# Side-chain swaps in a minibinder against the molecular chaperone Tir

The target is the bacterial molecular chaperone Tir.

Target sequence: MQPSVNAFRMVKEYLLDMGMVIAEEDSAEQLVVVDKEEDGIKQMIVDCEDDILVIEQVIMPLQRCDAACCIRLLQMNRELLHGAFCLTADAKTLLFRDTLQLATLDRNELEASVHALSLALAEFSTELLAFAKA

Starting binder: SSKLSAPLYIYFFLSAHQLAKTGDENASVDFEDSDGNKYRVVATGKDTIIVDGKEKDVQYFKLYKLTDDGEELVAEAYLIFDEDKPSLYRIKQ

Backbone model:
Amino acid sequence: MQPSVNAFRMVKEYLLDMGMVIAEEDSAEQLVVVDKEEDGIKQMIVDCEDDILVIEQVIMPLQRCDAACCIRLLQMNRELLHGAFCLTADAKTLLFRDTLQLATLDRNELEASVHALSLALAEFSTELLAFAKA
Amino acid sequence: SSKLSAPLYIYFFLSAHQLAKTGDENASVDFEDSDGNKYRVVATGKDTIIVDGKEKDVQYFKLYKLTDDGEELVAEAYLIFDEDKPSLYRIKQ
């Protein structure tokens, strides 16, 4: 219990130092929801689960989830510095997800994963918008 | 100014970056949210502003909600050229 509490506190300190706003906190689940809207970070879930940190953000609903869309998402993932675009189980929602090791986590590793999302949204903006339009 | 929902801000962010890549002044991007609300992002011009004592070139954008009665301005923002970060900065009213 103490290592998880210390890790969660460390993660919150990193997020605040990065300029994130903590919009929600569930201390019992060791989870925060954060915003840095200017960077495309809105309602990002940061969740300490045992030995891993999960970061996850819903990007948008998909109007189209065909083979061409999935192939492009896989190709985009090859270009990402960290994390991946993923689909919900029902394949109706696009999200970004990364997992990190809490035992070795530092501020730079967390910042790199969050920044990878910002860069990906900017880089692939045109194609992502096209997926929303059907 | 009203707060933007997470999906709406993400569409604004993506639209601004799409418009910035094309370089077309006064171009626009239309999109629709999951509730069927229609929106338009317009590139509204370029300028030079002072940030921390330095001149920065910027591109401005407006986000409109499209209704039967016309366009309702929802938000304004800008991108700064030549930054390492792809940040879209909201303009407070």
């Amino acid at each position: 219990m103490q290592p998880s509490v210390n890790a969660f506190r460390m993660v919150k300190e990193y997020l605040l130092d990065m300029g994130m706003v903590i919009a929600e906190e569930d201390s019992a689940e060791q989870l925060v929801v954060v915003d840095k809207e200017e960077d495309g970070i809105k309602q990002m879930i940061v969740d300490c689960e045992d030995d891993i940190l999960v970061i996850e953000q819903v990007i948008m609903p998909l109007q189209r989830c065909d083979a061409a869309c999935c192939i492009r998402l896989l190709q985009m993932n090859r270009e990402l510095l960290h994390g991946a675009f993923c689909l919900t189980a029902d394949a109706k929602t696009l999200l970004f997800r990364d997992t990190l090791q809490l035992a070795t986590l530092d501020r730079n590793e967390l910042e790199a994963s969050v920044h990878a999302l910002s860069l990906a949204l900017a880089e692939f903006s045109t194609e992502l918008l096209a997926f929303a339009k059907a | 100014s009203s707060k933007l929902s997470a999906p709406l801000y993400i569409y604004f962010f993506l639209s601004a970056h799409q418009l910035a890549k094309t370089g077309d002044e006064n171009a626009s991007v239309d999109f629709e949210d999951s509730d069927g609300n229609k929106y338009r992002v317009v590139a509204t011009g370029k300028d030079t502003i002072i940030v921390d004592g330095k001149e920065k070139d910027v591109q401005y954008f407006k986000l409109y909600k499209l209704t039967d009665d016309g366009e309702e301005l929802v938000a304004e923002a800008y991108l700064i050229f030549d930054e390492d970060k792809p940040s879209l900065y909201r303009i407070k009213q």

All structures and binding effects described here are computed, not measured.

## Step 1

Q: What would you expect from the swap Y9->F in the binder's first helix?

A: Expect stronger binding, probably, and this becomes the best design so far. Y9 hydrogen-bonds to the backbone of target E37. F9 gives up that bond but stays against E37 and also reaches target G40 and K42. Without its hydroxyl, the ring may settle more snugly against this loop.

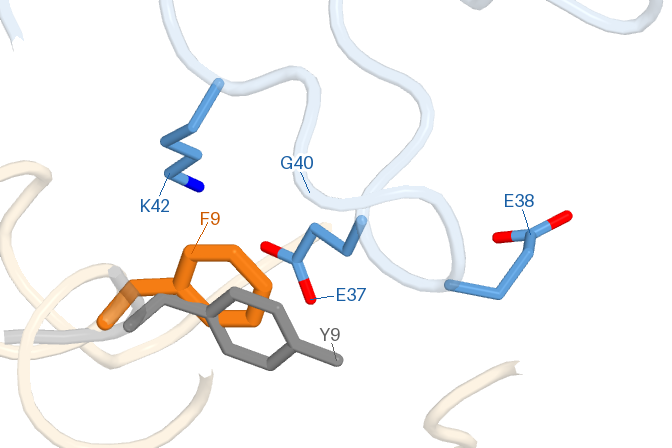
Y9->F beside target E37, E38, G40 and K42, with the old side chain gray, the new one orange and target residues blue. Dashes in these pictures mark polar contacts in a single prediction; the discussion ignores those that don't recur across predictions.

## Step 2

Q: If we swap in F13->K, does the binder hold the target any differently?

A: Yes, its predicted hold is far weaker, so F13 stays. Lysine still lies against target D39, G40 and L121 and adds a hydrogen bond to the E38 backbone, but binder F9 loses its new contacts. A charged group is probably a poor substitute for a nonpolar one beside L121.

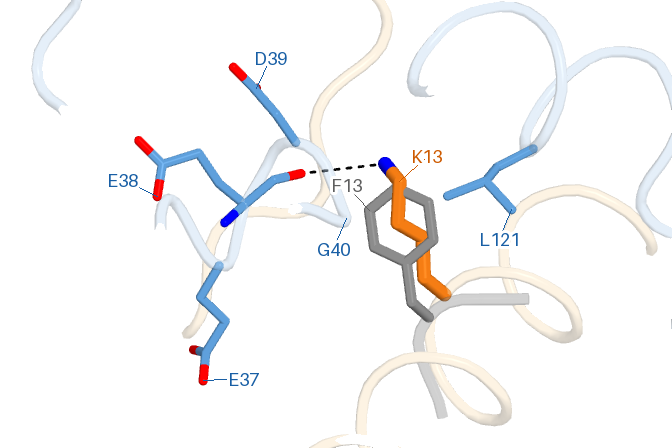
F13->K with target E37 to G40 and L121.

## Step 3

Q: D30->E, in the binder's first strand, would impair recognition of the target. True?

A: Not true; predicted recognition stays about steady, and D30 remains. Either acid only grazes target K133, so the extra length seems to have little to act on.

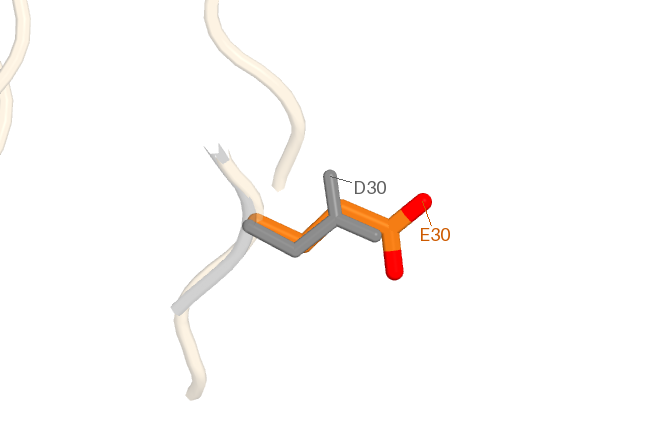
D30->E, with no target residue near enough to draw.

## Step 4

Q: Does L14->Y + K85->V make this a weaker binder?

A: Yes, far weaker by prediction, and both swaps are dropped. Binder L14 nestles against the target's helical L121, S125, L128 and L129, while K85, in the binder's fifth strand, forms a salt bridge with target D39. The variant cannot be placed reliably on the target. Added bulk, the lost charge or both could be responsible.

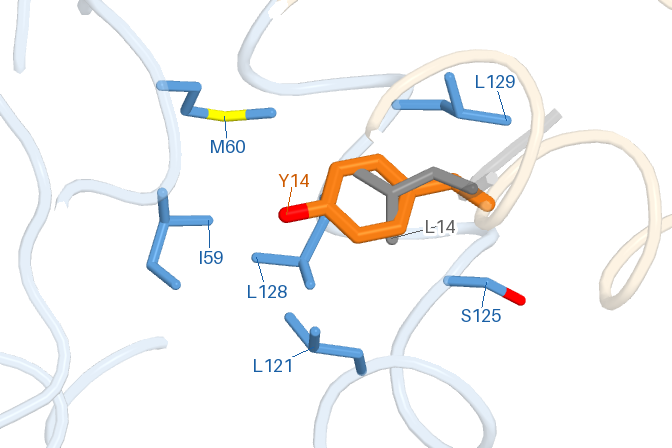
L14->Y among target I59, M60, L121, S125, L128 and L129.

## Step 5

Q: What would you expect from L14->I?

A: Expect weaker binding, likely, so L14 stays. Isoleucine meets the same target residues, though binder K85 loses its salt bridge to target D39. The local contacts do not explain the decline; branching nearer the backbone may suit this helical site less well.

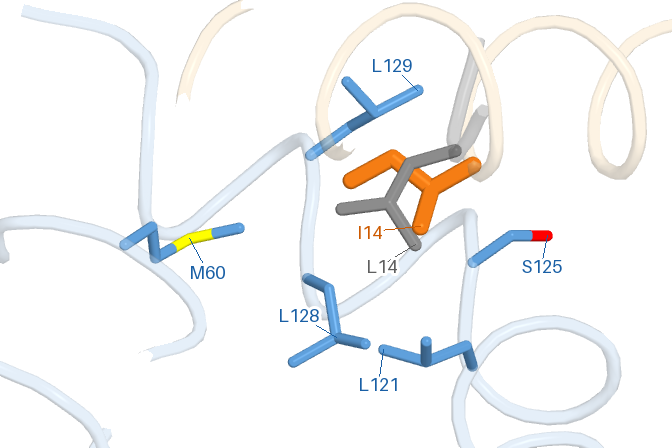
L14->I with target M60, L121, S125, L128 and L129.

## Step 6

Q: With F13->P swapped in, does the binder's hold change?

A: Yes, it is predicted to loosen greatly, and the swap is discarded. The ring that covers target D39, G40 and L121 is gone, and no dependable bound arrangement emerges. Proline lacks a backbone NH and may also distort the binder's helix.

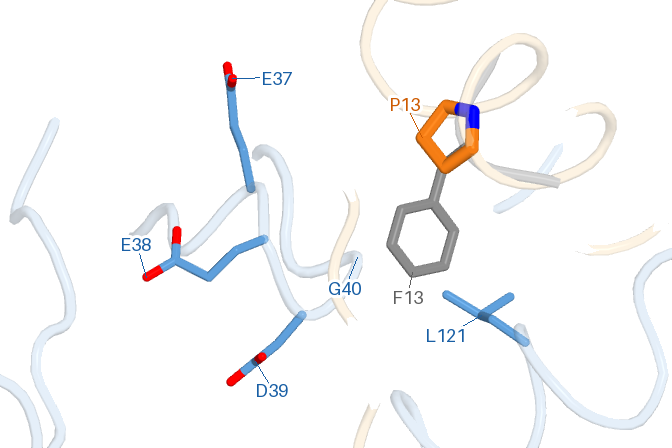
F13->P laid onto the earlier design's pose, near target E37 to G40 and L121.

## Step 7

Q: Y11->K would impair recognition of the target. True?

A: True, predicted recognition suffers badly, so Y11 stays. From the binder's first helix, the tyrosine rests on target M60 and A132. With lysine, the binder's placement is uncertain, plausibly because this nonpolar patch suits a ring better than a charge.

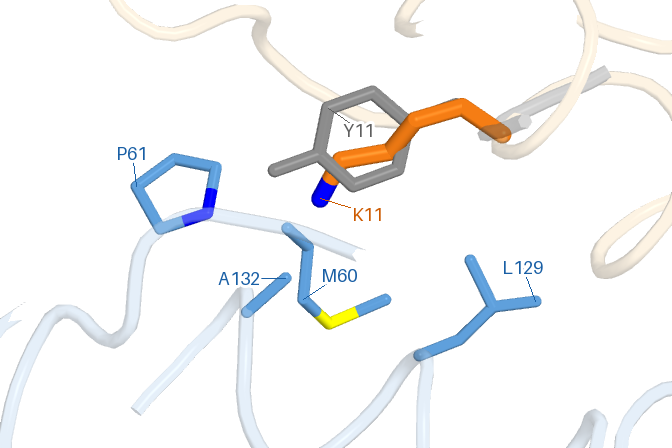
Y11->K laid onto the earlier design's pose, near target M60, P61, L129 and A132.

## Step 8

Q: Does Y11->Q + L14->M weaken binding?

A: Yes, modelled binding is weaker, and neither swap is kept. Binder Q11 still meets target M60 but trades A132 for L129, while M14 keeps leucine's partners. Losing the ring or gaining a more flexible chain could each carry a cost, and this step cannot separate them.

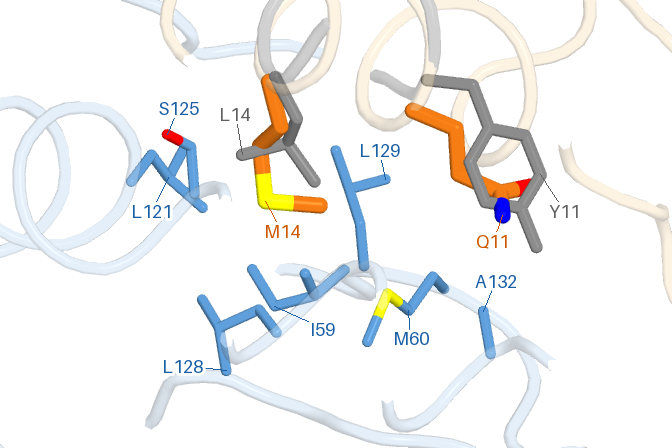
Y11->Q + L14->M with target residues including M60, L121, L129 and A132.

## Step 9

Q: What would you expect from Y89->F in the binder's fifth strand?

A: Expect stronger binding, probably; F89 joins F9 in the best design so far. Both rings lean on target E38, but F89 adds a backbone-to-backbone hydrogen bond with it. Binder S1 and S2 gain hydrogen bonds to target D35 and E37, while binder K85 loses its salt bridge. Removing the hydroxyl may let the strand sit better along the target's loop.

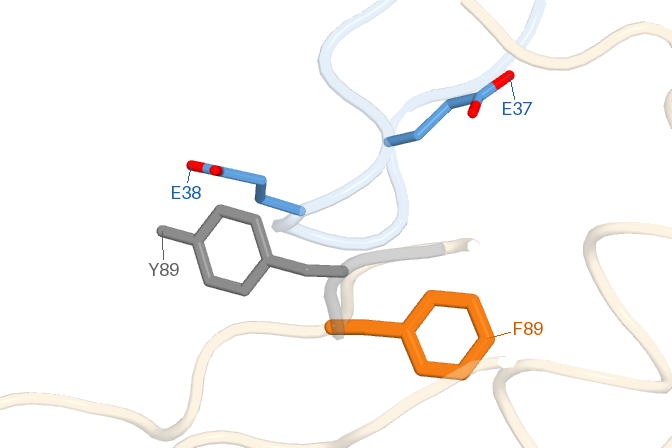
Y89->F beside target E37 and E38.

## Step 10

Q: If we swap in S1->K + K21->L, does the binder hold on any differently?

A: Yes, its predicted hold weakens, and the pair is dropped. At the binder's tip, K1 replaces a hydrogen bond to target D35 with a salt bridge. In the helix, L21 forfeits lysine's hydrogen bonds to target S125 and the backbone of A122 and E123. That loss may outweigh the new bridge, though neither swap is tested alone.

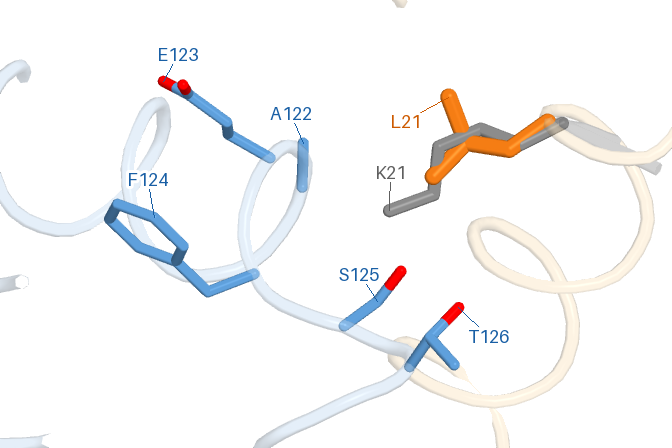
K21->L beside target A122 to T126.

## Step 11

Q: I91->Y, in the binder's fifth strand, would impair recognition. True?

A: True, computed recognition is impaired, so I91 stays. Both side chains merely brush target E37, but the hydrogen bonds from binder S1 and S2 disappear, as does binder L88's contact with target E38. The larger ring may act indirectly by shifting its surroundings.

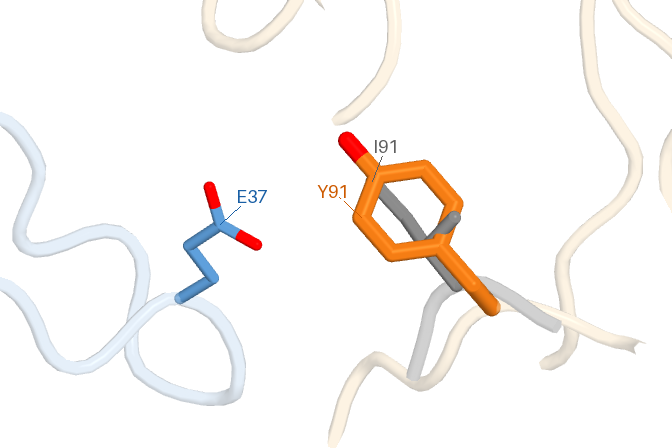
I91->Y near target E37.

## Step 12

Q: Does L14->F make this a weaker binder?

A: Yes, much weaker in the prediction, and L14 is retained. The ring keeps leucine's partners and reaches target I59, but binder Q18 loses its hydrogen bond to target S125 and its contact with L129. The site seems to need leucine's shape more than extra nonpolar surface.

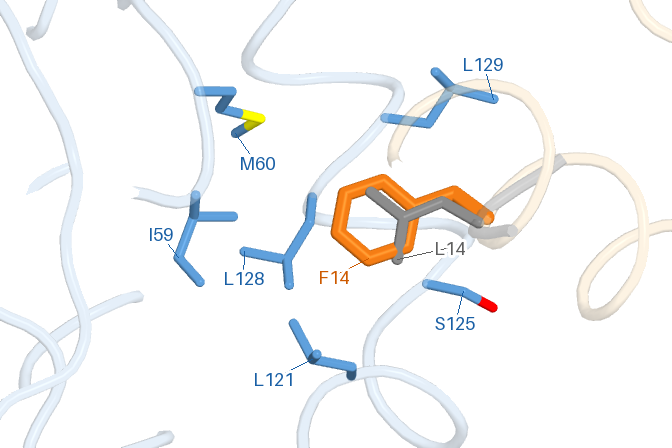
L14->F among target I59, M60, L121, S125, L128 and L129.

## Step 13

Q: What would you expect from P7->Q + L88->K?

A: Expect stronger binding, probably, and both enter the best design so far. Binder P7 has no lasting target contact, whereas Q7 rests on target P61. Binder K88 keeps leucine's contact with target E38 and adds a salt bridge to D39, despite the nearby positive charge of target K36. The bridge may help, as may removing a proline from the first helix, but neither swap can be credited alone.

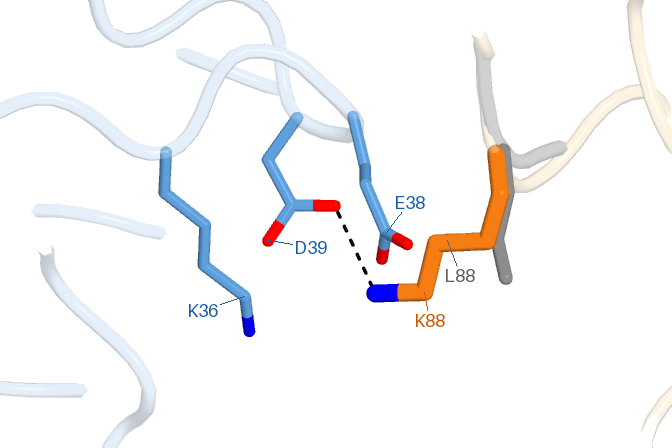
L88->K with target K36, E38 and D39.

## Step 14

Q: If we swap in Q18->V, does the hold on the target change?

A: Not really; it is predicted to be much as before, and Q18 stays. Glutamine touches target T126 and L129 and makes a backbone hydrogen bond with S125. Valine simply sits against S125 and T126, which suggests that the bond is dispensable.

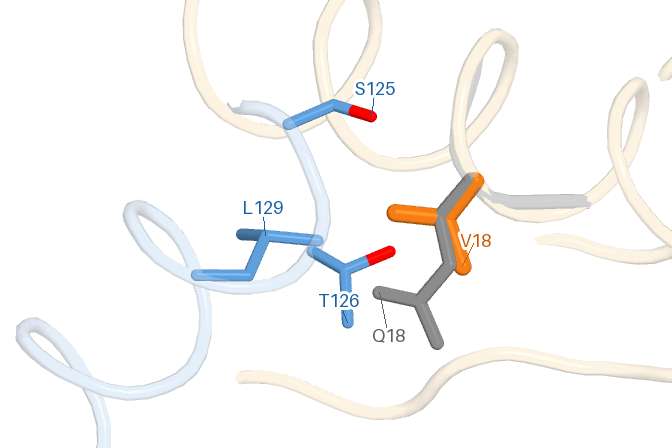
Q18->V with target S125, T126 and L129.

## Step 15

Q: K21->R would impair recognition of the target. True?

A: Not true; modelled recognition is about the same, and K21 remains. Arginine reproduces lysine's hydrogen bonds to target S125 and the backbone of A122 and E123. Either long, positive donor appears to serve.

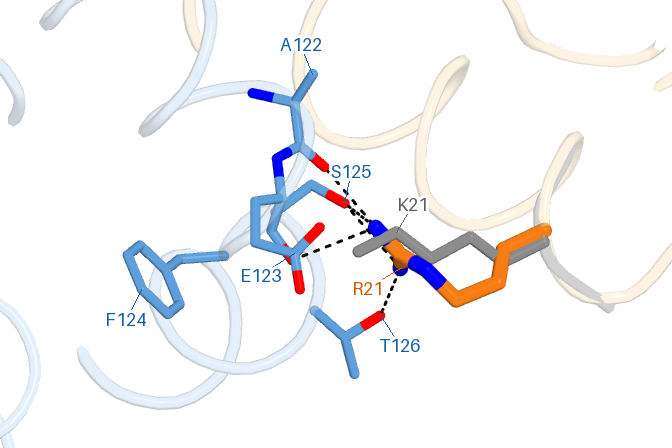
K21->R beside target A122 to T126.

## Step 16

Q: Does F89->R weaken binding?

A: Yes, predicted binding falls sharply, so F89 stays. Arginine might seem a natural partner for target E38, yet it finds no stable contact, losing both the ring's packing and the backbone bond. Binder S1 and S2 lose hydrogen bonds too. A ring here probably helps seat the strand.

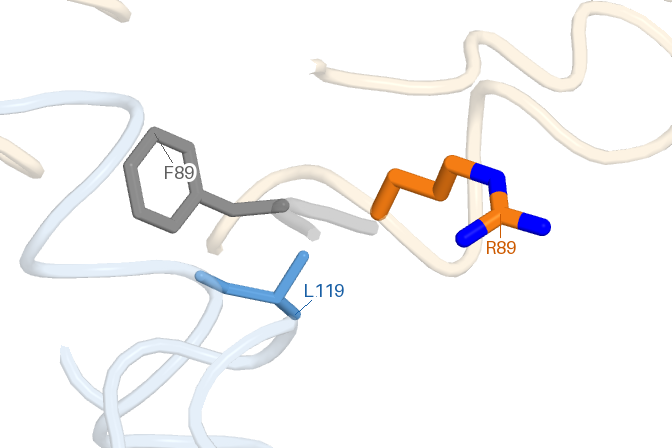
F89->R with the old binder laid onto the new pose, near target L119.

## Step 17

Q: What would you expect from F13->L?

A: Expect roughly unchanged binding, and F13 is kept. Leucine stays on target L121 but lets go of D39 and G40. Elsewhere, binder K88 gains a salt bridge to target E38 while a few other contacts lapse. Given the lysine and proline results, covering L121 with a nonpolar, helix-friendly residue may be what matters.

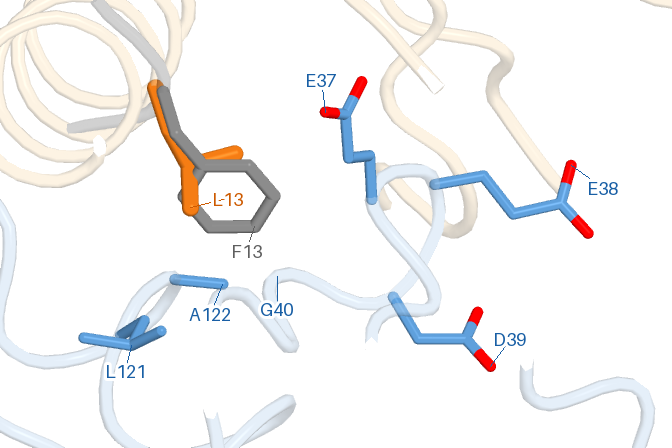
F13->L with target E37 to G40, L121 and A122.

## The final design

The best design overall comes from step 13 and carries P7->Q + Y9->F + L88->K + Y89->F. It is predicted to bind far better than the starting binder, and its interface is modelled with confidence.

Final binder: SSKLSAQLFIYFFLSAHQLAKTGDENASVDFEDSDGNKYRVVATGKDTIIVDGKEKDVQYFKLYKLTDDGEELVAEAYLIFDEDKPSKFRIKQ

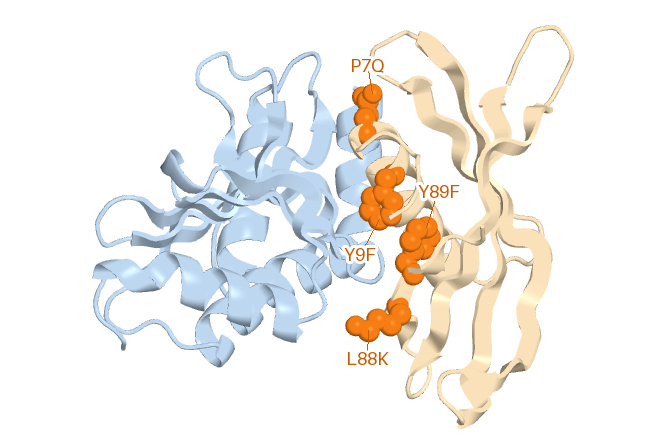
The final complex, with the target pale blue, the binder pale orange and the changed side chains as orange spheres.

## What this target wants from a binder

Along the binder's first helix, the predictions favor a largely nonpolar face: phenylalanine at 9 against target E37, G40 and K42, tyrosine at 11 on M60 and A132, and phenylalanine or leucine at 13 on L121. At 14, leucine fares better than even its isomer. Position 21 accepts lysine or arginine to donate hydrogen bonds, while 18 and 30 tolerate the swaps tried.

Along the fifth strand, they favor phenylalanine at 89 against target E38. Lysine at 88, facing target D39, is favored together with glutamine at 7.

The predictions argue against lysine at binder positions 11 and 13, proline at 13, aromatic bulk at 14, tyrosine at 91 and arginine at 89. Even beside the target's acidic loop, a positive charge is predicted to be a poor trade for a well-seated ring.